Engineer: The target is a MaoC family dehydratase from Cellvibrionales.

Target sequence: MNEVAFDDLQILRSYVSEEFGDWSNEYEITQEMIDSFADLTTDKQWIHIDKERAKDGPFGTTIAHGFLVLSMMPAVRPPANFVVVGHKAVANFGSKGMRFLDPLPADSRIYARNRLQDVEQHRRGTLLTQEVAIHRVGSEKPTLLYQLQLLYLA

Starting minibinder: GPELEIKIYLRESLVEKMKKYLENLAKKLGVNALVDVKPDDDATWDDAMFESILQRLSKASGKKISLYN

Modelled complex:
Amino acid sequence: MNEVAFDDLQILRSYVSEEFGDWSNEYEITQEMIDSFADLTTDKQWIHIDKERAKDGPFGTTIAHGFLVLSMMPAVRPPANFVVVGHKAVANFGSKGMRFLDPLPADSRIYARNRLQDVEQHRRGTLLTQEVAIHRVGSEKPTLLYQLQLLYLA
Amino acid sequence: GPELEIKIYLRESLVEKMKKYLENLAKKLGVNALVDVKPDDDATWDDAMFESILQRLSKASGKKISLYN
Repeated sequence: MNEVAFDDLQILRSYVSEEFGDWSNEYEITQEMIDSFADLTTDKQWIHIDKERAKDGPFGTTIAHGFLVLSMMPAVRPPANFVVVGHKAVANFGSKGMRFLDPLPADSRIYARNRLQDVEQHRRGTLLTQEVAIHRVGSEKPTLLYQLQLLYLA
Repeated sequence: GPELEIKIYLRESLVEKMKKYLENLAKKLGVNALVDVKPDDDATWDDAMFESILQRLSKASGKKISLYN
């Protein structure tokens, strides 16, 4: 694993790619998790929690909340091509955006892949933008895309 | 013409199921609706979009329809 200094923008930018890397581990998003998320967030729409009604719905089954799938990003960690070093801390800065693309049927397995999309000099350090694609296992197209921004602080 | 036009774009795998569901729902509600679901690989899916469609059918039919009931 190559170590790259957080302030070496030339080397960091050499990792920017239009291609996604290798797949993460798989993770199952169960109906039980969906029910718990519905209780936690108070989002109890029948398409997520009412199995009988969802059978007659547009998807033939319940589906996960889009924000549940996004929130499970830490559970699906693609392998890294390099490790950033020399920084004091990493802040979850935010996002350049995200897209919800496909519903995810309950009890589906997911995995993810990412690519380094951009490297920017920031007043407090270096801002990396990684595009994360979360897929249903076996699906060529993602269920969501998220442009994760991490600020590596000097 | 129709009293309600529903035009949405979805990824191809979802188009036929969503079209049939909305047509059947409009028929059950007695709403004269034109349902036009078209494929688009760059289409968005989210609950808010689906809820907005149900609210339009609810208003047209006078019946309470939503993702919450």

Analyst: All structures and binding effects here are computational predictions, not experimental measurements.

Engineer: Does W45F improve the binder's affinity?

Analyst: No, predicted affinity is about steady. The binder's loop residue W45 lies against target F59, I63, D102 and P103. The smaller phenylalanine keeps F59, P103 and the backbone hydrogen bond to target F100, which seems to suffice. The starting design remains the current lead.

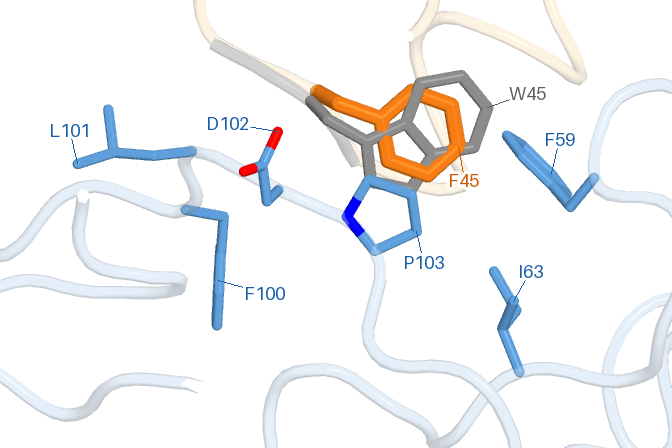
W45F beside target F59, I63, F100 and P103, with the old side chain gray, the new one orange and target residues blue. Each close-up shows one of several predicted models, with close polar atoms joined by dashes; the text counts only contacts that most of the models share.

Engineer: Do R11W and L67I together reduce the binder's hold?

Analyst: Yes, the predicted hold is greatly reduced. Both are loop positions: binder R11 forms a salt bridge with target D102, and binder L67 nestles against target Q45, W46 and I47. The variant has no reliable pose, so its contacts are unknown and neither edit can be singled out.

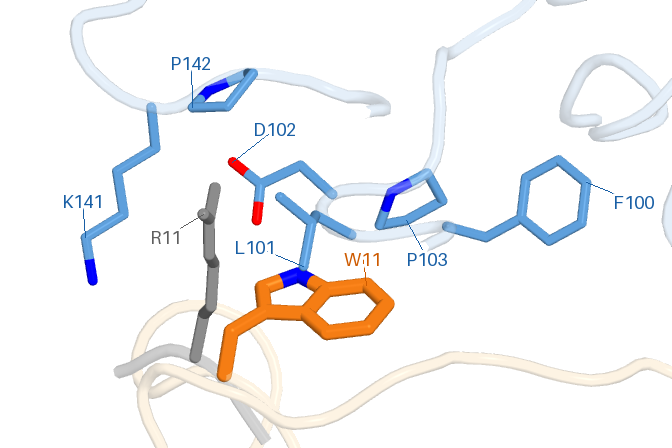
R11W with target L101, D102, K141 and P142.

Engineer: Should I worry that R11N with N69L might wreck binding?

Analyst: Yes, binding is predicted to worsen sharply. Asparagine removes the charge at binder position 11, while leucine makes the binder's last residue greasy where its backbone bonds to target R53. Again the placement is too uncertain to show which matters. Both edits are dropped.

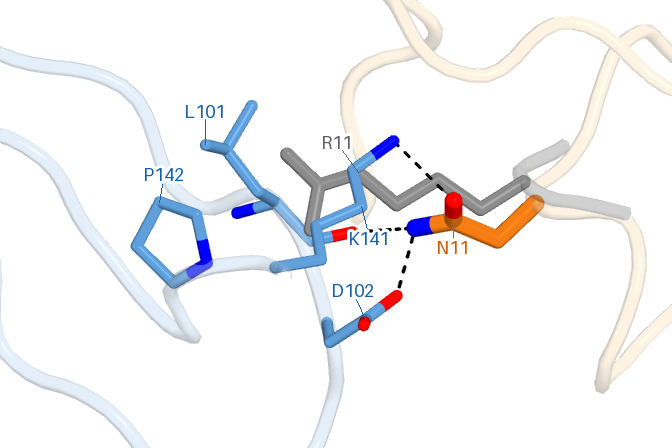
R11N with target L101, D102, K141 and P142.

Engineer: Does L67R make this a weaker binder?

Analyst: Yes, it is predicted to be weaker. Arginine keeps the backbone hydrogen bond to target W46 but loses leucine's packing against target Q45, W46 and I47. Elsewhere, binder D42 and T44 lose their side-chain bonds to target R99. A charged side chain probably suits this largely nonpolar patch poorly, so leucine stays.

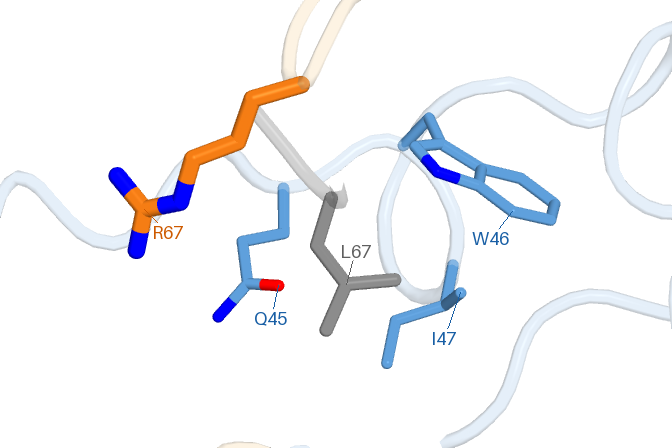
L67R with target Q45, W46 and I47.

Engineer: Does affinity improve with K17P and W45F together?

Analyst: Yes, predicted affinity improves, and this becomes the current lead. Binder K17, in the first helix, only grazes target P58 and F59, and proline just brushes P58. Binder F45 behaves as before, while binder D46 gains contact with target F100 and binder F50 with target F59. Since W45F alone is neutral, the proline seems to matter, alone or in combination, though its own contacts don't explain how.

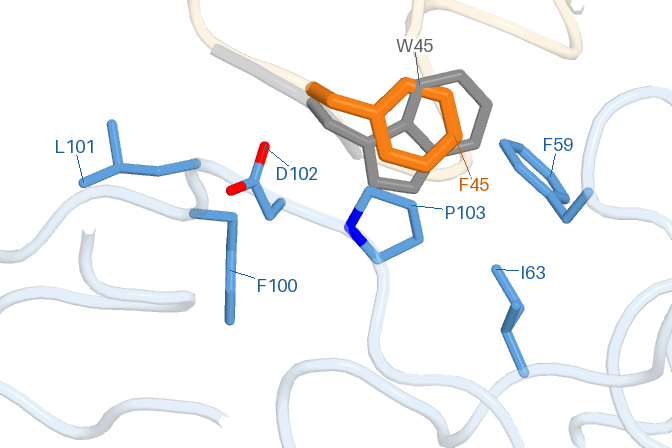
W45F with target F59, I63, F100 and P103.

Engineer: Is the hold reduced by L14V with Y21Q?

Analyst: Yes, the modelled hold falls steeply. In the binder's first helix, L14 covers target F59 and P103, and Y21 rests on target W46, G57 and P58. Valine is shorter and glutamine has no ring, so either could cost nonpolar packing, but no trustworthy pose emerges to confirm it. The current lead stands.

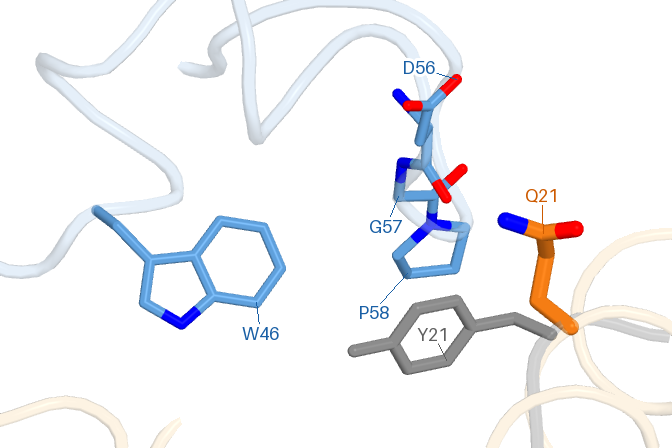
Y21Q, overlaid on the earlier design's pose, with target W46, D56, G57 and P58.

Engineer: Could Y21G with Y68F wreck binding?

Analyst: Yes, binding is expected to be far worse. Glycine removes the binder's ring from target P58 and tends to loosen helices. Binder Y68, a loop residue against target Q45, loses only a hydroxyl. I suspect the glycine more, but the edits come together and the pose is unresolved. Neither is kept.

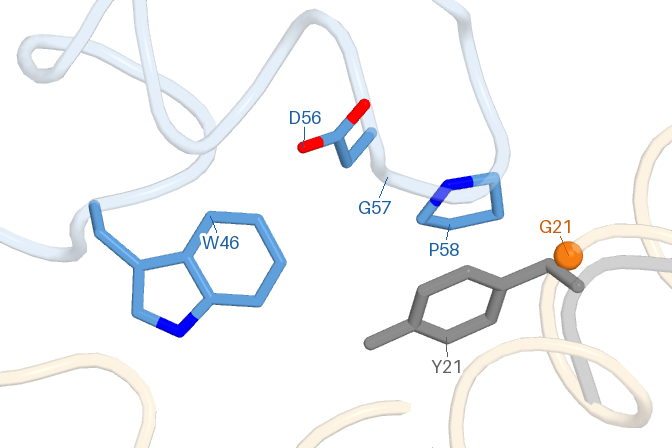
Y21G with target W46, D56, G57 and P58.

Engineer: Do M18L and F45Y make it a weaker binder?

Analyst: No, predicted binding is about unchanged. Binder M18, in the first helix, spans target P58 and F59, whereas leucine reaches only P58. Tyrosine keeps the contacts of binder F45, and binder D47 loses touch with target Q45. The edits may each be neutral or may offset one another. The current lead stays.

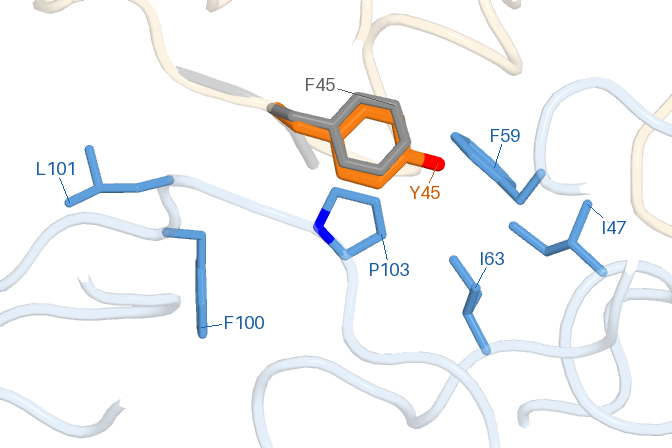
F45Y with target F59, I63, F100 and P103.

Engineer: Does T44S improve affinity?

Analyst: Yes, computed affinity improves, giving a new current lead. Threonine and serine at this binder loop position both hydrogen-bond to target R99, so the contacts don't explain the gain. Shedding the methyl group may let the loop settle more easily while keeping the hydroxyl.

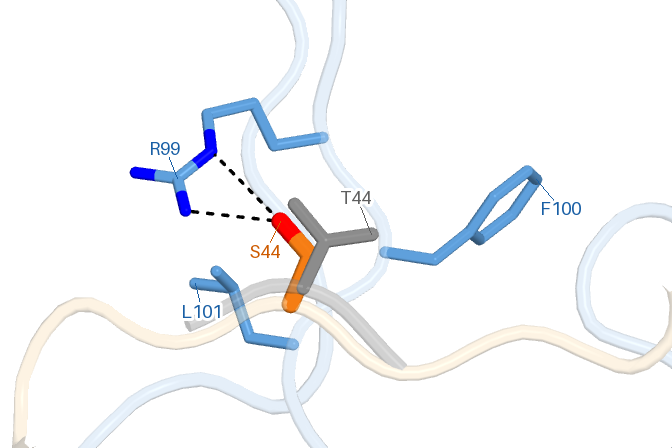
T44S with target R99, F100 and L101.

Engineer: Does R11S reduce the hold?

Analyst: No, the predicted hold becomes firmer, and the edit is carried forward. Binder R11 lies along target L101, D102 and K141, forming the salt bridge to D102 and a hydrogen bond to the P142 backbone. Serine instead hydrogen-bonds to D102 and K141. Binder D41 loses its salt bridge to K141, but the backbones of binder A43 and F45 gain bonds to target K141 and L101, respectively.

A small polar residue may let that loop draw closer. Losing arginine is therefore unlikely to be the whole explanation for the R11W and R11N variants.

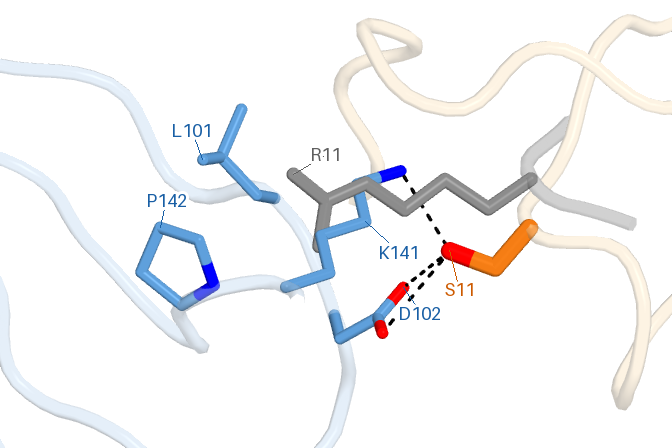
R11S with target L101, D102, K141 and P142.

Engineer: Should I worry about what F45V does to binding?

Analyst: Yes, binding is predicted to worsen greatly. Valine keeps the backbone bonds to target F100 and L101 and still touches F59, but no longer reaches P103. Binder L14 and F50 also lose contact with target F59. A small branched side chain apparently cannot fill the space that an aromatic ring does, so the edit is dropped.

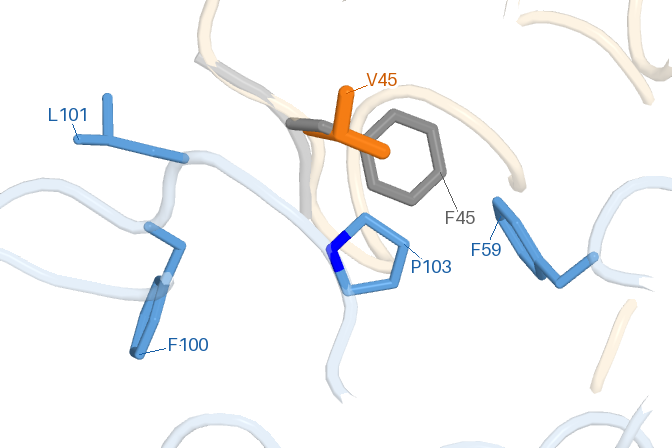
F45V with target F59, F100, L101 and P103.

Engineer: Does F50K make it a weaker binder?

Analyst: Yes, much weaker in the prediction. Binder F50, in the second helix, sits against target I47, P58 and F59. The lysine variant cannot be placed reliably, but putting a flexible, charged chain among those nonpolar residues is a likely cause. Phenylalanine stays.

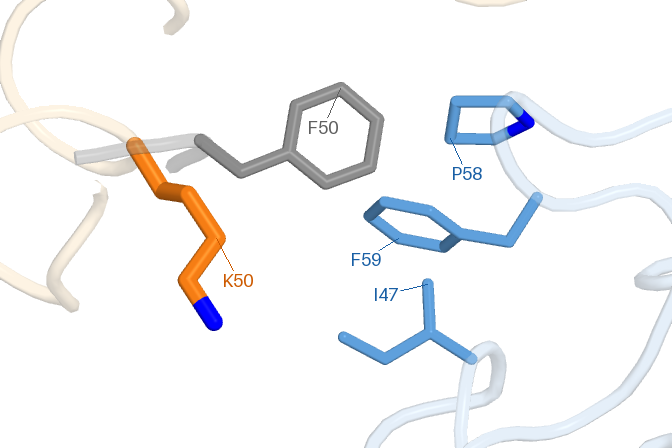
F50K with target I47, P58 and F59.

Engineer: Do S44A and L67I together improve affinity?

Analyst: No, predicted affinity drops sharply. Alanine lacks the hydroxyl that binder S44 offers target R99. Isoleucine at binder position 67 keeps the backbone bond to target W46 but loses the packing on Q45, W46 and I47, perhaps because it branches closer to the backbone. Either loss could be responsible, and neither edit is kept.

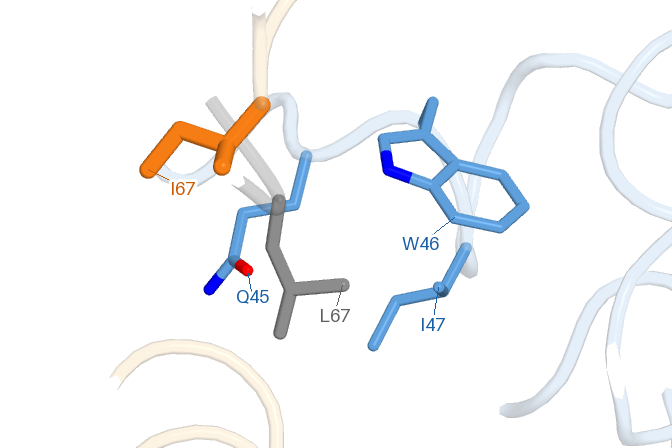
L67I with target Q45, W46 and I47.

Engineer: Does F50Y reduce the hold?

Analyst: Yes, the modelled hold is reduced. Tyrosine meets the same target residues as phenylalanine, I47, P58 and F59, so the contacts show no cause. Its hydroxyl may be unwelcome in these nonpolar surroundings. The current lead is unchanged.

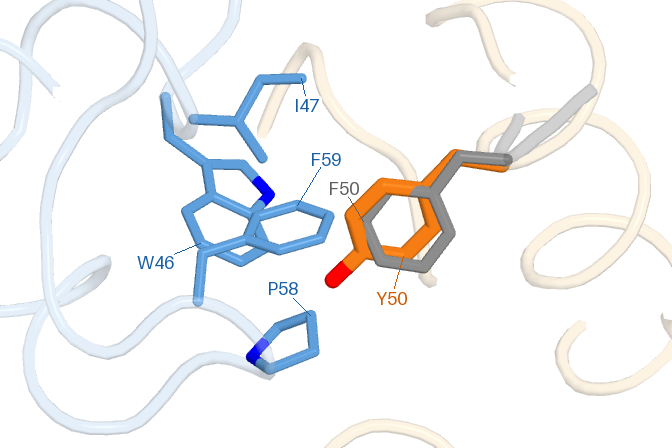
F50Y with target W46, I47, P58 and F59.

Engineer: Might F45L with F50Q wreck binding?

Analyst: Yes, binding is expected to suffer badly. Leucine at binder position 45 loses target P103, as valine does. Glutamine at binder position 50 keeps target F59 but loses I47 and P58. Removing both rings plausibly leaves this surface poorly covered, though their shares can't be separated. Both edits are dropped.

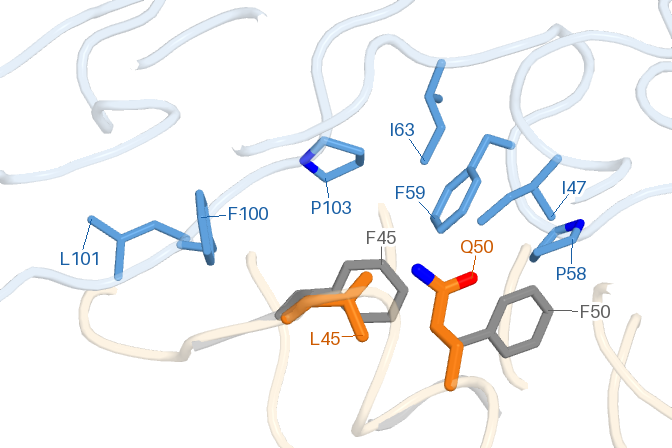
F45L and F50Q with target I47, P58, F59 and P103.

Engineer: Do D41S and F45Y make it a weaker binder?

Analyst: No, it is predicted to be stronger, and both edits are kept. The binder's loop residue D41 now only skims target K141, whereas with serine its backbone hydrogen-bonds to that lysine. Binder Y45 retains target F59, P103 and the backbone bonds, and also reaches I63. Either edit could help. The earlier F45Y variant, with M18L, shows no such gain, but neither step isolates the tyrosine.

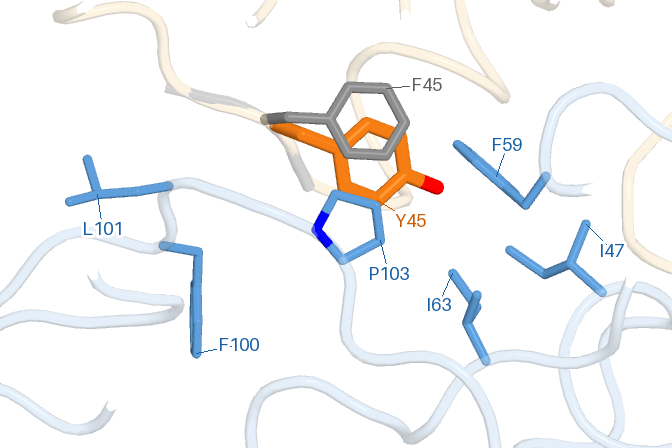
F45Y with target F59, I63, F100, L101 and P103.

Engineer: Which design is best overall?

Analyst: That one, carrying R11S, K17P, D41S, T44S and W45Y relative to the start. It is predicted to bind far better, and its modelled interface is confident.

Final sequence: GPELEIKIYLSESLVEPMKKYLENLAKKLGVNALVDVKPDSDASYDDAMFESILQRLSKASGKKISLYN

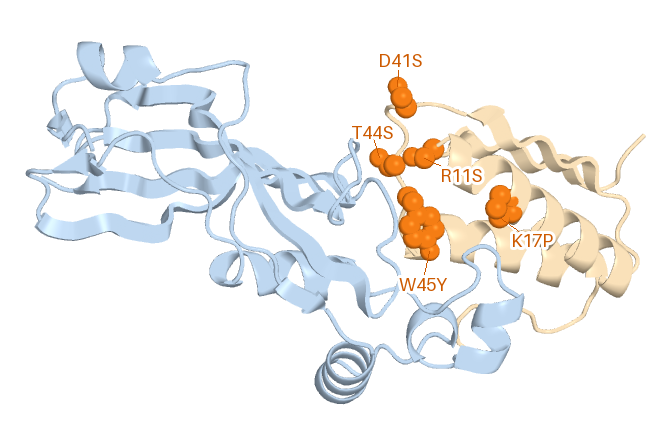
The whole final complex, with the target pale blue, the binder pale orange and side chains that differ from the start as orange spheres.

Engineer: What does this target want from a binder?

Analyst: The predictions favor nonpolar cover for the surface around target I47, P58, F59 and P103. That means an aromatic ring at binder position 45 and phenylalanine at 50, supported by binder L14, M18 and Y21. They also favor leucine at binder position 67, against target Q45, W46 and I47.

Along the polar edge, they favor small hydroxyl side chains: binder S11 for target D102 and K141, and binder S44 for target R99, which also forms a salt bridge with binder D42. The binder's loop from 41 to 45 adds backbone hydrogen bonds to target R99, F100, L101 and K141.

They argue against shrinking binder position 45 to valine, adding charge at 50 or 67, or adding even a hydroxyl at 50. Replacing binder L14 or Y21, or putting isoleucine at 67, also looks risky, though that evidence comes only from paired edits.